# Minibinder edits against the ribonuclease P protein component

The target is the ribonuclease P protein component from the Terrabacteria group.

Target sequence: MLPKHNRLRRSRDFSAVYRQGRKAVSAHLVVRVWALPAQSGPAGDRPAGPSPHNASQPGPQIGIVVSLKVHKRAVVRNRLKRRVRAALRTLLPRLHPALWVVINLRPEATQCEYGEFLRELEQLFTTLEVLHGHS

Starting binder sequence: SDEDVKRFGNITKEVLEEETGKKVISIELLKEEPNPDDPDEKVYTFLFTVADENGVEEYLVQLFAYQ

The predicted pose of the binder on its target:
């Protein structure tokens, strides 16, 4: 279970990530991220997006979408969701704080285990350049 | 809400068309319910019918949104 402040909530925010965000794809996942651009220019007419100056939303906000063919059981979808969420919890401290993320589990993910999700998420976040440079 | 259902439906439609390369021909909201494992989370369950020259398939797409 993700902490409350790491949860993407509004449908408009999901839409913004889909319209404005960058995408990376692996064998079992699609990750979309929208990072706050460096704001040093003149005021624009928006869009709304993640902001380090918005104290009410500290840390990355993450939403999850699961797509499976209809013959798959609900227990499979719930299991996959739990596995990907556990991997996300492991990676949360390494993600940049001004980030909106949507994770889509591809239909091929039905057999994925925690370790595969963790490896793929780490790879996708690295490709999208949204991990902290921890060392 | 009805606005959230419309937005989430459109988002998941675009994703599914991109993933499958097939056209969405119908969308049905099956459920909008609290997640029993996390009462602060709402789960939207959509049934999609997609089609191409080879036939028709059905997908369940679940979107998890916190309240």

All structures and binding effects described here are computed by a prediction model, and none is measured in the laboratory.

## The binder's strands

Step 1 applies p.Glu41Asp + p.Ala65Glu to the starting binder, and computed binding goes down sharply. In the parent sequence (the best design so far), Glu41 on strand 2 forms a salt bridge with target Arg85, and Ala65 on strand 3 rests against target Phe14. The variant has no reliable modelled pose. A shortened acid and a charge beside an aromatic ring are both plausible causes.

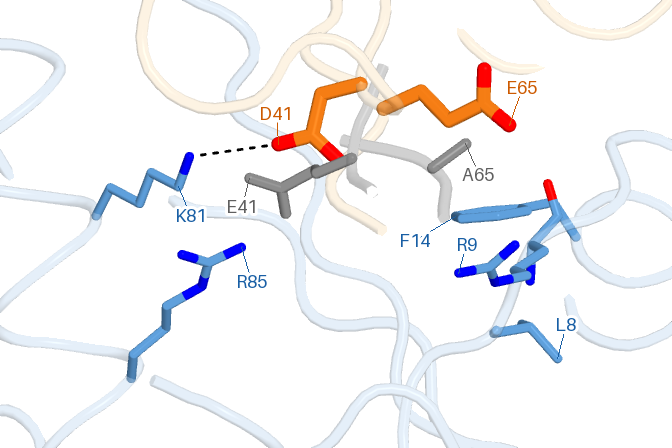
The p.Glu41Asp + p.Ala65Glu edits near target Phe14, Lys81 and Arg85, with old side chains in gray, new ones in orange and target residues in blue. The close-ups each come from a single predicted structure, whose polar contacts are dashed; a bond that most other predictions lack is treated as absent in the text.

Step 2 makes p.Glu41Gln alone, which is computed to be strongly unfavorable. Glutamine has nearly the shape of glutamate but no charge to pair with target Arg85. This small change leaves the binder without a dependable placement, suggesting that the salt bridge is an anchor.

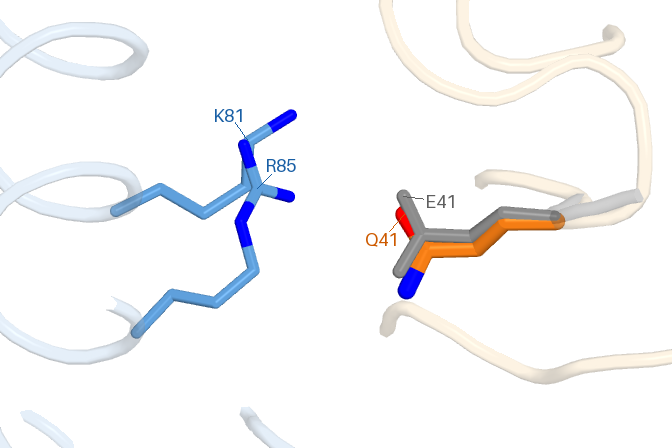
The p.Glu41Gln edit with target Lys81 and Arg85.

With p.Leu47Phe in step 3, predicted affinity is essentially unchanged. Leu47, also on strand 2, only grazes target Val70. The larger ring settles against that valine, but the added nonpolar contact brings no evident benefit, so the starting binder remains the parent sequence.

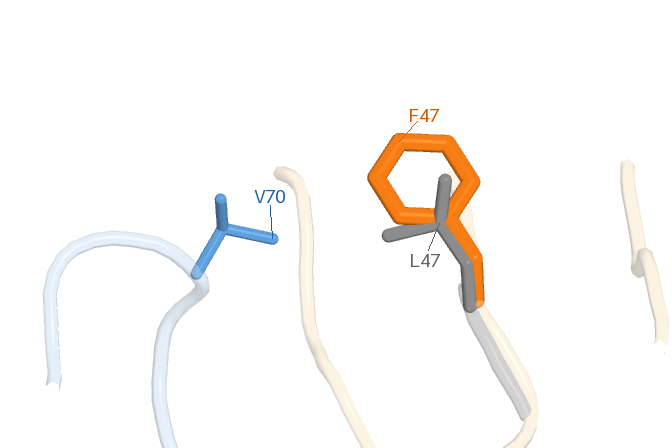
The p.Leu47Phe edit beside target Val70.

## Helix 1 and the pairing strand

Step 4 combines p.Arg7Glu + p.Gly9Ala + p.Leu60Pro and comes out behind in the prediction. On binder helix 1, Arg7 hydrogen-bonds to target Ser11 and lies against the like-charged target Arg12, while Gly9 has no lasting contact. Leu60 on strand 3 pairs its backbone with target Leu68 and touches target Val70 and Arg77. The variant's pose is uncertain. Proline lacks the amide hydrogen used in strand pairing, which makes it a likely cause, though its effect is not isolated.

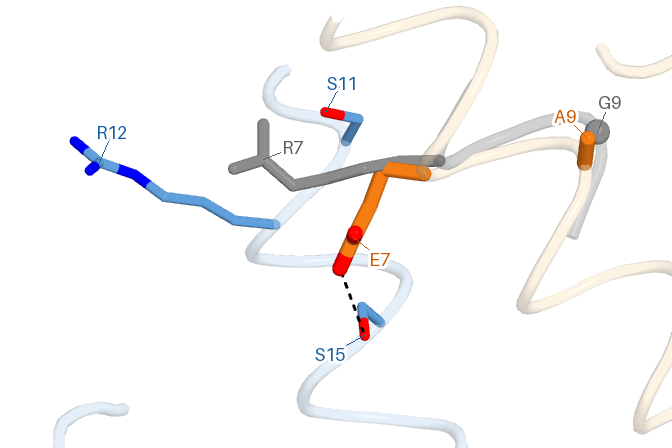
The p.Arg7Glu and p.Gly9Ala edits near target Ser11, Arg12 and Ser15.

In step 5, p.Glu3Asp + p.Glu19Arg + p.Val61Phe, predicted affinity falls steeply. On the binder helix, Glu3 brushes target Ser11 and Glu19 forms a salt bridge with target Arg106, despite the nearby target Glu108. Val61 on strand 3 sits against target Ser67. No trustworthy pose emerges. Placing one arginine opposite another could be costly, as could forcing a ring into the space of a valine.

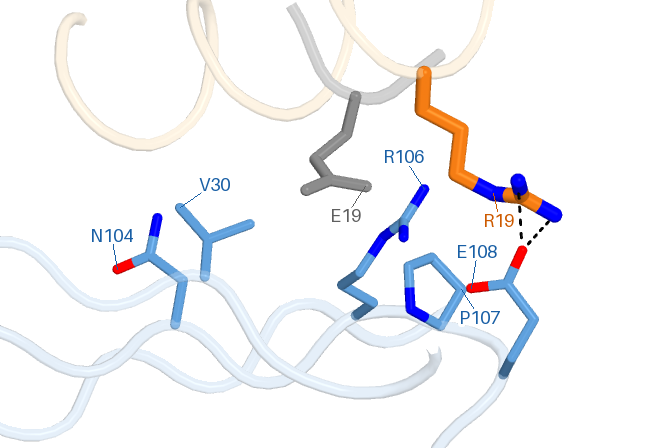
The p.Glu19Arg edit among target Val30, Asn104, Arg106, Pro107 and Glu108.

The edits of step 6, p.Glu18Lys + p.Tyr59Phe + p.Leu63Val, are together expected to hurt. The binder helix uses Glu18 to bridge target Lys23 and Arg32. On strand 3, Tyr59 contacts target Lys69 and Pro107, and Leu63 contacts target Phe14 and Val65. The model cannot place the variant with confidence. Charge reversal beside basic residues is the most obvious liability, but the lost hydroxyl or the smaller hydrophobic side chain may contribute.

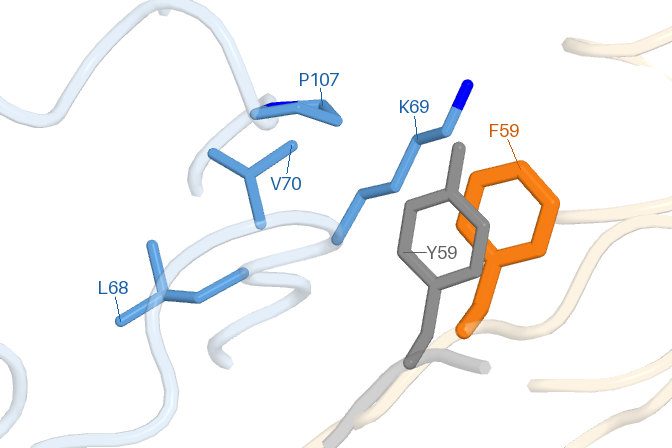
The p.Tyr59Phe edit near target Lys69, Val70 and Pro107.

## The sheet near target Val70 and Arg77

Step 7 introduces p.Leu47Asp, and computed binding stays about level. This strand 2 position gives up its marginal contact with target Val70, and binder Tyr59 no longer touches target Pro107. Since both an aromatic ring and a small acid are tolerated, position 47 appears peripheral. The edit is not kept.

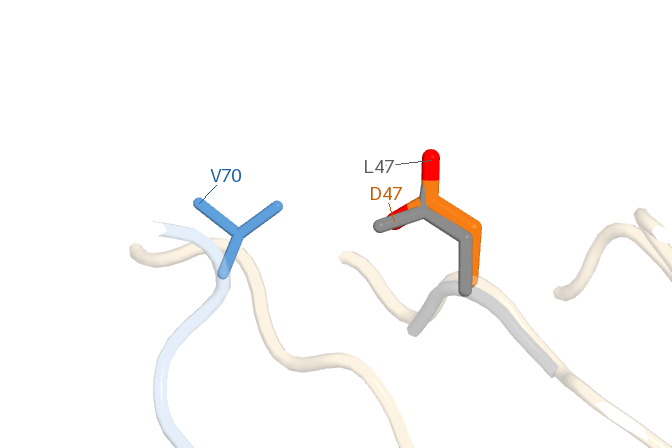
The p.Leu47Asp edit beside target Val70.

Step 8 pairs p.Glu58Ser + p.Gln62His, and predicted affinity rises. Both sit on strand 3. Like the glutamate before it, Ser58 touches target Val70 and hydrogen-bonds to its backbone. His62 preserves the glutamine's backbone pairing with target Val66, as well as its packing and hydrogen bond with target Arg77, and adds contact with target Leu68. Binder Phe64 now also reaches target Arg77.

A ring that offers both a flat surface and polar atoms may suit this mixed patch, although the two edits share the credit. The variant becomes the parent sequence.

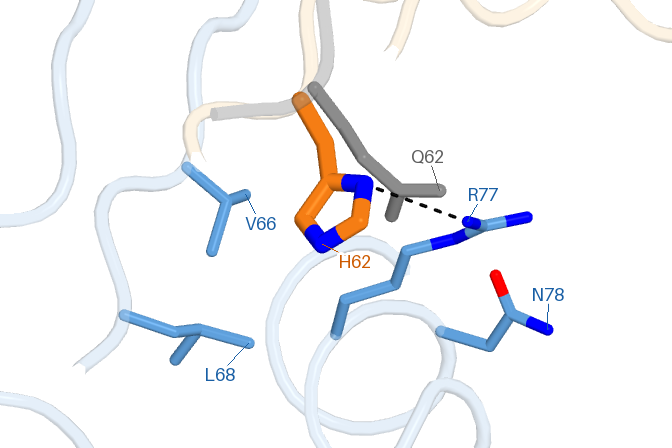
The p.Gln62His edit with target Val66, Leu68, Arg77 and Asn78.

## The helix face and strand 2

For step 9, p.Asp4Tyr + p.Ile11Val + p.Glu41Arg, computed binding drops by a wide margin. On the binder helix, Asp4 hydrogen-bonds to target Ser11, and Ile11 lies against target Phe14 and Ser15. Binder Glu41 by now bridges target Lys81 as well as Arg85. The variant lacks a credible pose. Given step 2, a positive charge at position 41 could explain the loss by itself, so little can be inferred about the helix edits.

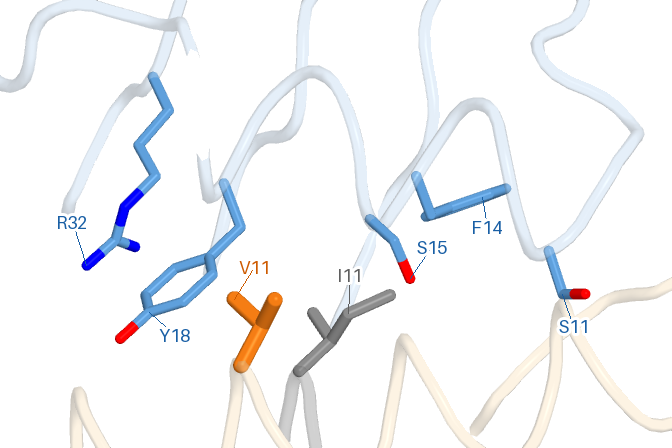
The p.Ile11Val edit, overlaid on the parent sequence's pose, near target Ser11, Phe14, Ser15 and Tyr18.

Step 10, p.Asp4His + p.Glu14Phe + p.Glu41Asp, finishes far behind in the prediction. The edits replace the helix residues that hydrogen-bond to target Ser11 (Asp4) and target Tyr18 (Glu14), and shorten the acid facing target Lys81 and Arg85. Again the placement is unresolved. Both variants carrying Asp41 fare badly, which suggests that reach matters alongside charge, but each contains other edits.

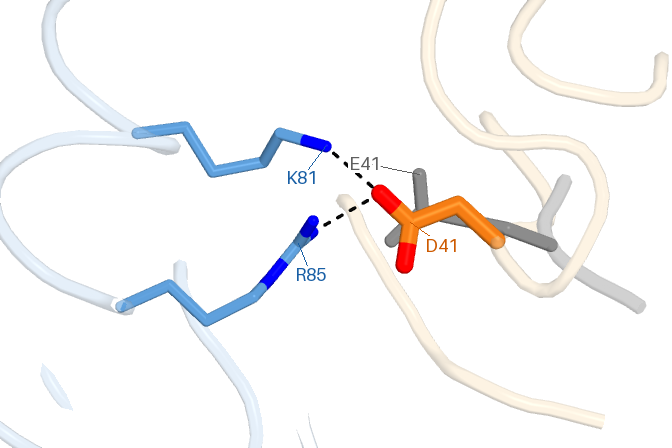
The p.Glu41Asp edit with target Lys81 and Arg85.

## Nonpolar contacts around target Phe14 and Val70

Step 11 makes p.Leu60Val + p.Leu63Ile, a combination computed to be roughly neutral. On strand 3, Val60 maintains the backbone pairing with target Leu68 and the contact with target Val70. Ile63 keeps target Val65 but loses target Phe14, and binder Ser58 disengages from target Val70. Beta-branched residues generally suit strands, which may offset these losses. The parent sequence is retained.

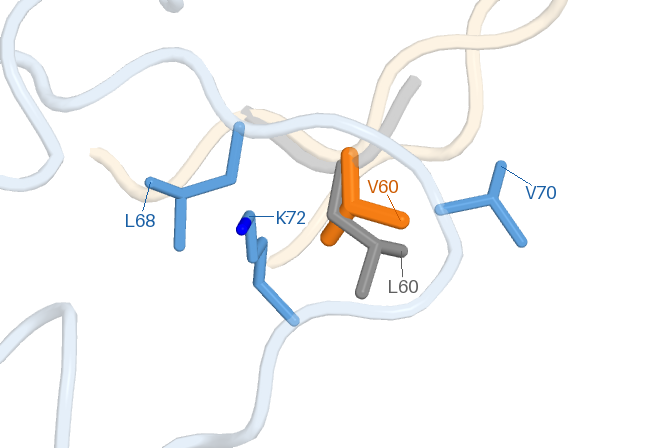
The p.Leu60Val edit near target Leu68, Val70 and Lys72.

In step 12, p.Ile11Val on its own is computed to be favorable. The shorter helix side chain stays against target Phe14 and lets go of target Ser15, while binder Tyr66 gains contact with target Lys4. Removing a methyl group may let the binder seat more comfortably, though the contacts do not establish this. The result also suggests that Val11 is not behind the loss in step 9. It is carried into the parent sequence.

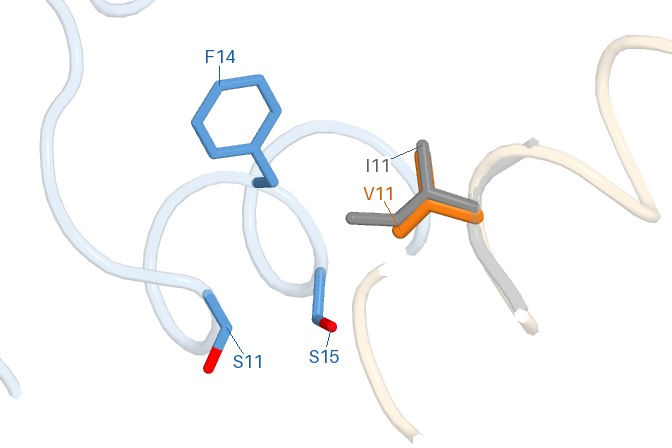
The p.Ile11Val edit with target Ser11, Phe14 and Ser15.

Step 13 brings p.Val43Phe + p.Leu60Phe + p.Tyr66Lys, and computed binding goes down markedly. Val43 on binder strand 2 leans on target Arg77, and binder Leu60 pairs with target Leu68 while touching target Val70. Tyr66 on strand 3 lies along target Lys4, Arg7 and Arg9, with a backbone hydrogen bond to target Leu8. No convincing pose is found. The new rings may crowd the sheet, and lysine may be repelled by the basic residues that accommodate tyrosine.

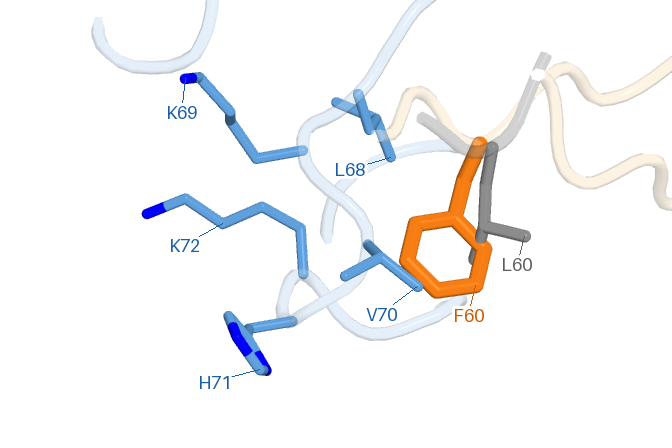
The p.Leu60Phe edit, overlaid on the parent sequence's pose, near target Leu68, Val70, His71 and Lys72.

## The helix ends and the loop before strand 2

The edit in step 14, p.Arg7Lys, is expected to hurt. On the binder helix, lysine still touches target Ser11 but loses the hydrogen bond to it, along with the contact to target Arg12. Elsewhere, binder Glu19 trades a hydrogen bond with target Asn104 for a salt bridge with target Arg106. Binder Glu57 loses its salt bridge to target Lys69, and binder Ser58 its backbone bond to target Val70. Keeping a positive charge on this basic surface while surrendering a hydrogen bond appears to be a poor exchange.

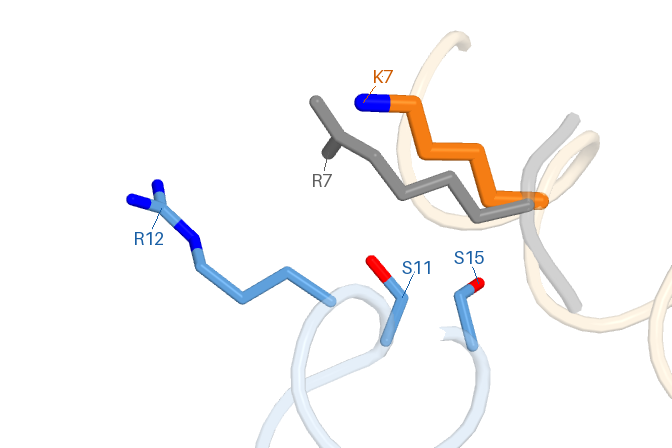
The p.Arg7Lys edit with target Ser11, Arg12 and Ser15.

After p.Glu19Asp + p.Leu60Val in step 15, predicted affinity hardly moves. At the end of the binder helix, Asp19 still touches target Arg106 but no longer hydrogen-bonds to target Asn104. Val60 preserves the leucine's contacts, while binder Ser58 again loses its backbone bond to target Val70. These hydrogen bonds seem dispensable here, and neither edit is adopted.

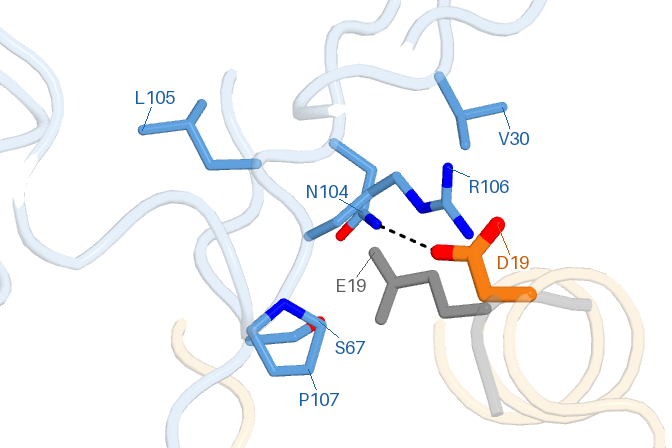
The p.Glu19Asp edit near target Val30, Asn104, Arg106 and Pro107.

Step 16 joins p.Arg7Glu + p.Asn35Asp + p.Leu63Ile and comes out ahead in the prediction. Binder Glu7 removes the like-charge pairing with target Arg12, stays against target Ser11 and hydrogen-bonds to target Ser15. In the binder loop, Asn35 only skims target Lys81, whereas Asp35 forms a salt bridge with it and a hydrogen bond to target Asn78. Ile63 on strand 3 holds both target Phe14 and Val65.

Binder Val15 and Glu19 also shift toward target Arg32, with Val15 leaving target Asn104 and Glu19 leaving target Asn104 and Arg106. Better charge complementarity is a reasonable explanation for the gain, though no edit is isolated. The presence of Glu7 here strengthens the suspicion against proline in step 4. All three edits are kept.

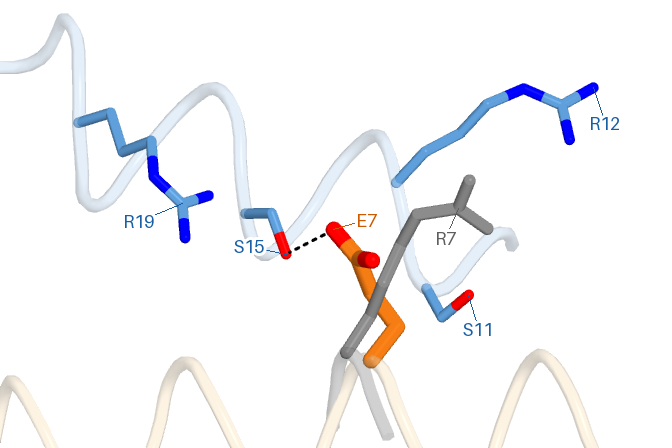
The p.Arg7Glu edit with target Ser11, Arg12, Ser15 and Arg19.

## The assembled interface

The best design carries p.Arg7Glu + p.Ile11Val + p.Asn35Asp + p.Glu58Ser + p.Gln62His + p.Leu63Ile. Its computed binding is far above that of the starting binder, and its interface is modelled with confidence.

Final binder sequence: SDEDVKEFGNVTKEVLEEETGKKVISIELLKEEPDPDDPDEKVYTFLFTVADENGVESYLVHIFAYQ

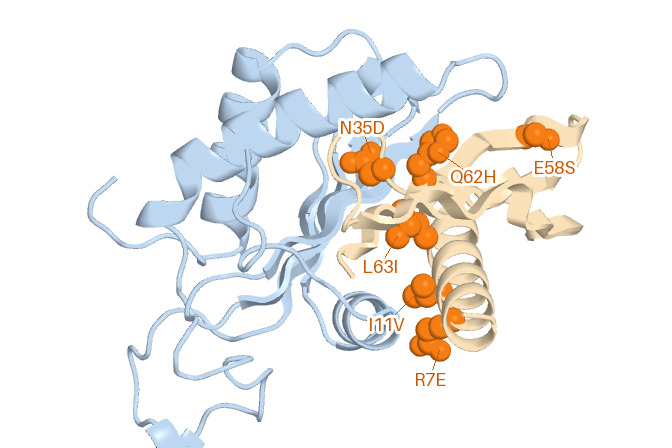
The whole final complex, with the target in pale blue, the binder in pale orange and side chains that differ from the start as orange spheres.

The predictions favor an acidic binder for this basic target. The clearest requirement is glutamate at binder position 41, facing target Arg85. Around it, binder Glu33, Asp35, Asp37, Asp38 and Asp40 pair with target Lys4, Arg7, Arg77, Lys81 and Arg82. On the binder helix, Glu14, Glu18 and Glu19 meet target Arg19, Lys23 and Arg32, while Asp4 and Glu7 hydrogen-bond to target serines.

The predictions also favor an intact strand 3, with binder positions 60, 62 and 64 pairing with the backbone of target Leu68, Val66 and Ile64. Leucine or valine suits position 60, and leucine or isoleucine suits position 63. The rings of binder His62 and Phe64 lie against target Arg77, and binder Tyr66 covers the target's basic N-terminal segment. On the helix, binder Phe8 covers target Phe14, and valine is preferred to isoleucine at position 11. Position 47 is permissive.

The edits most clearly disfavored are neutralizing binder Glu41 and placing lysine at binder position 7. On evidence from combined edits only, the predictions also argue against shortening Glu41, turning interface acids into bases, and putting proline or added bulk at positions 60 and 61 of the pairing strand.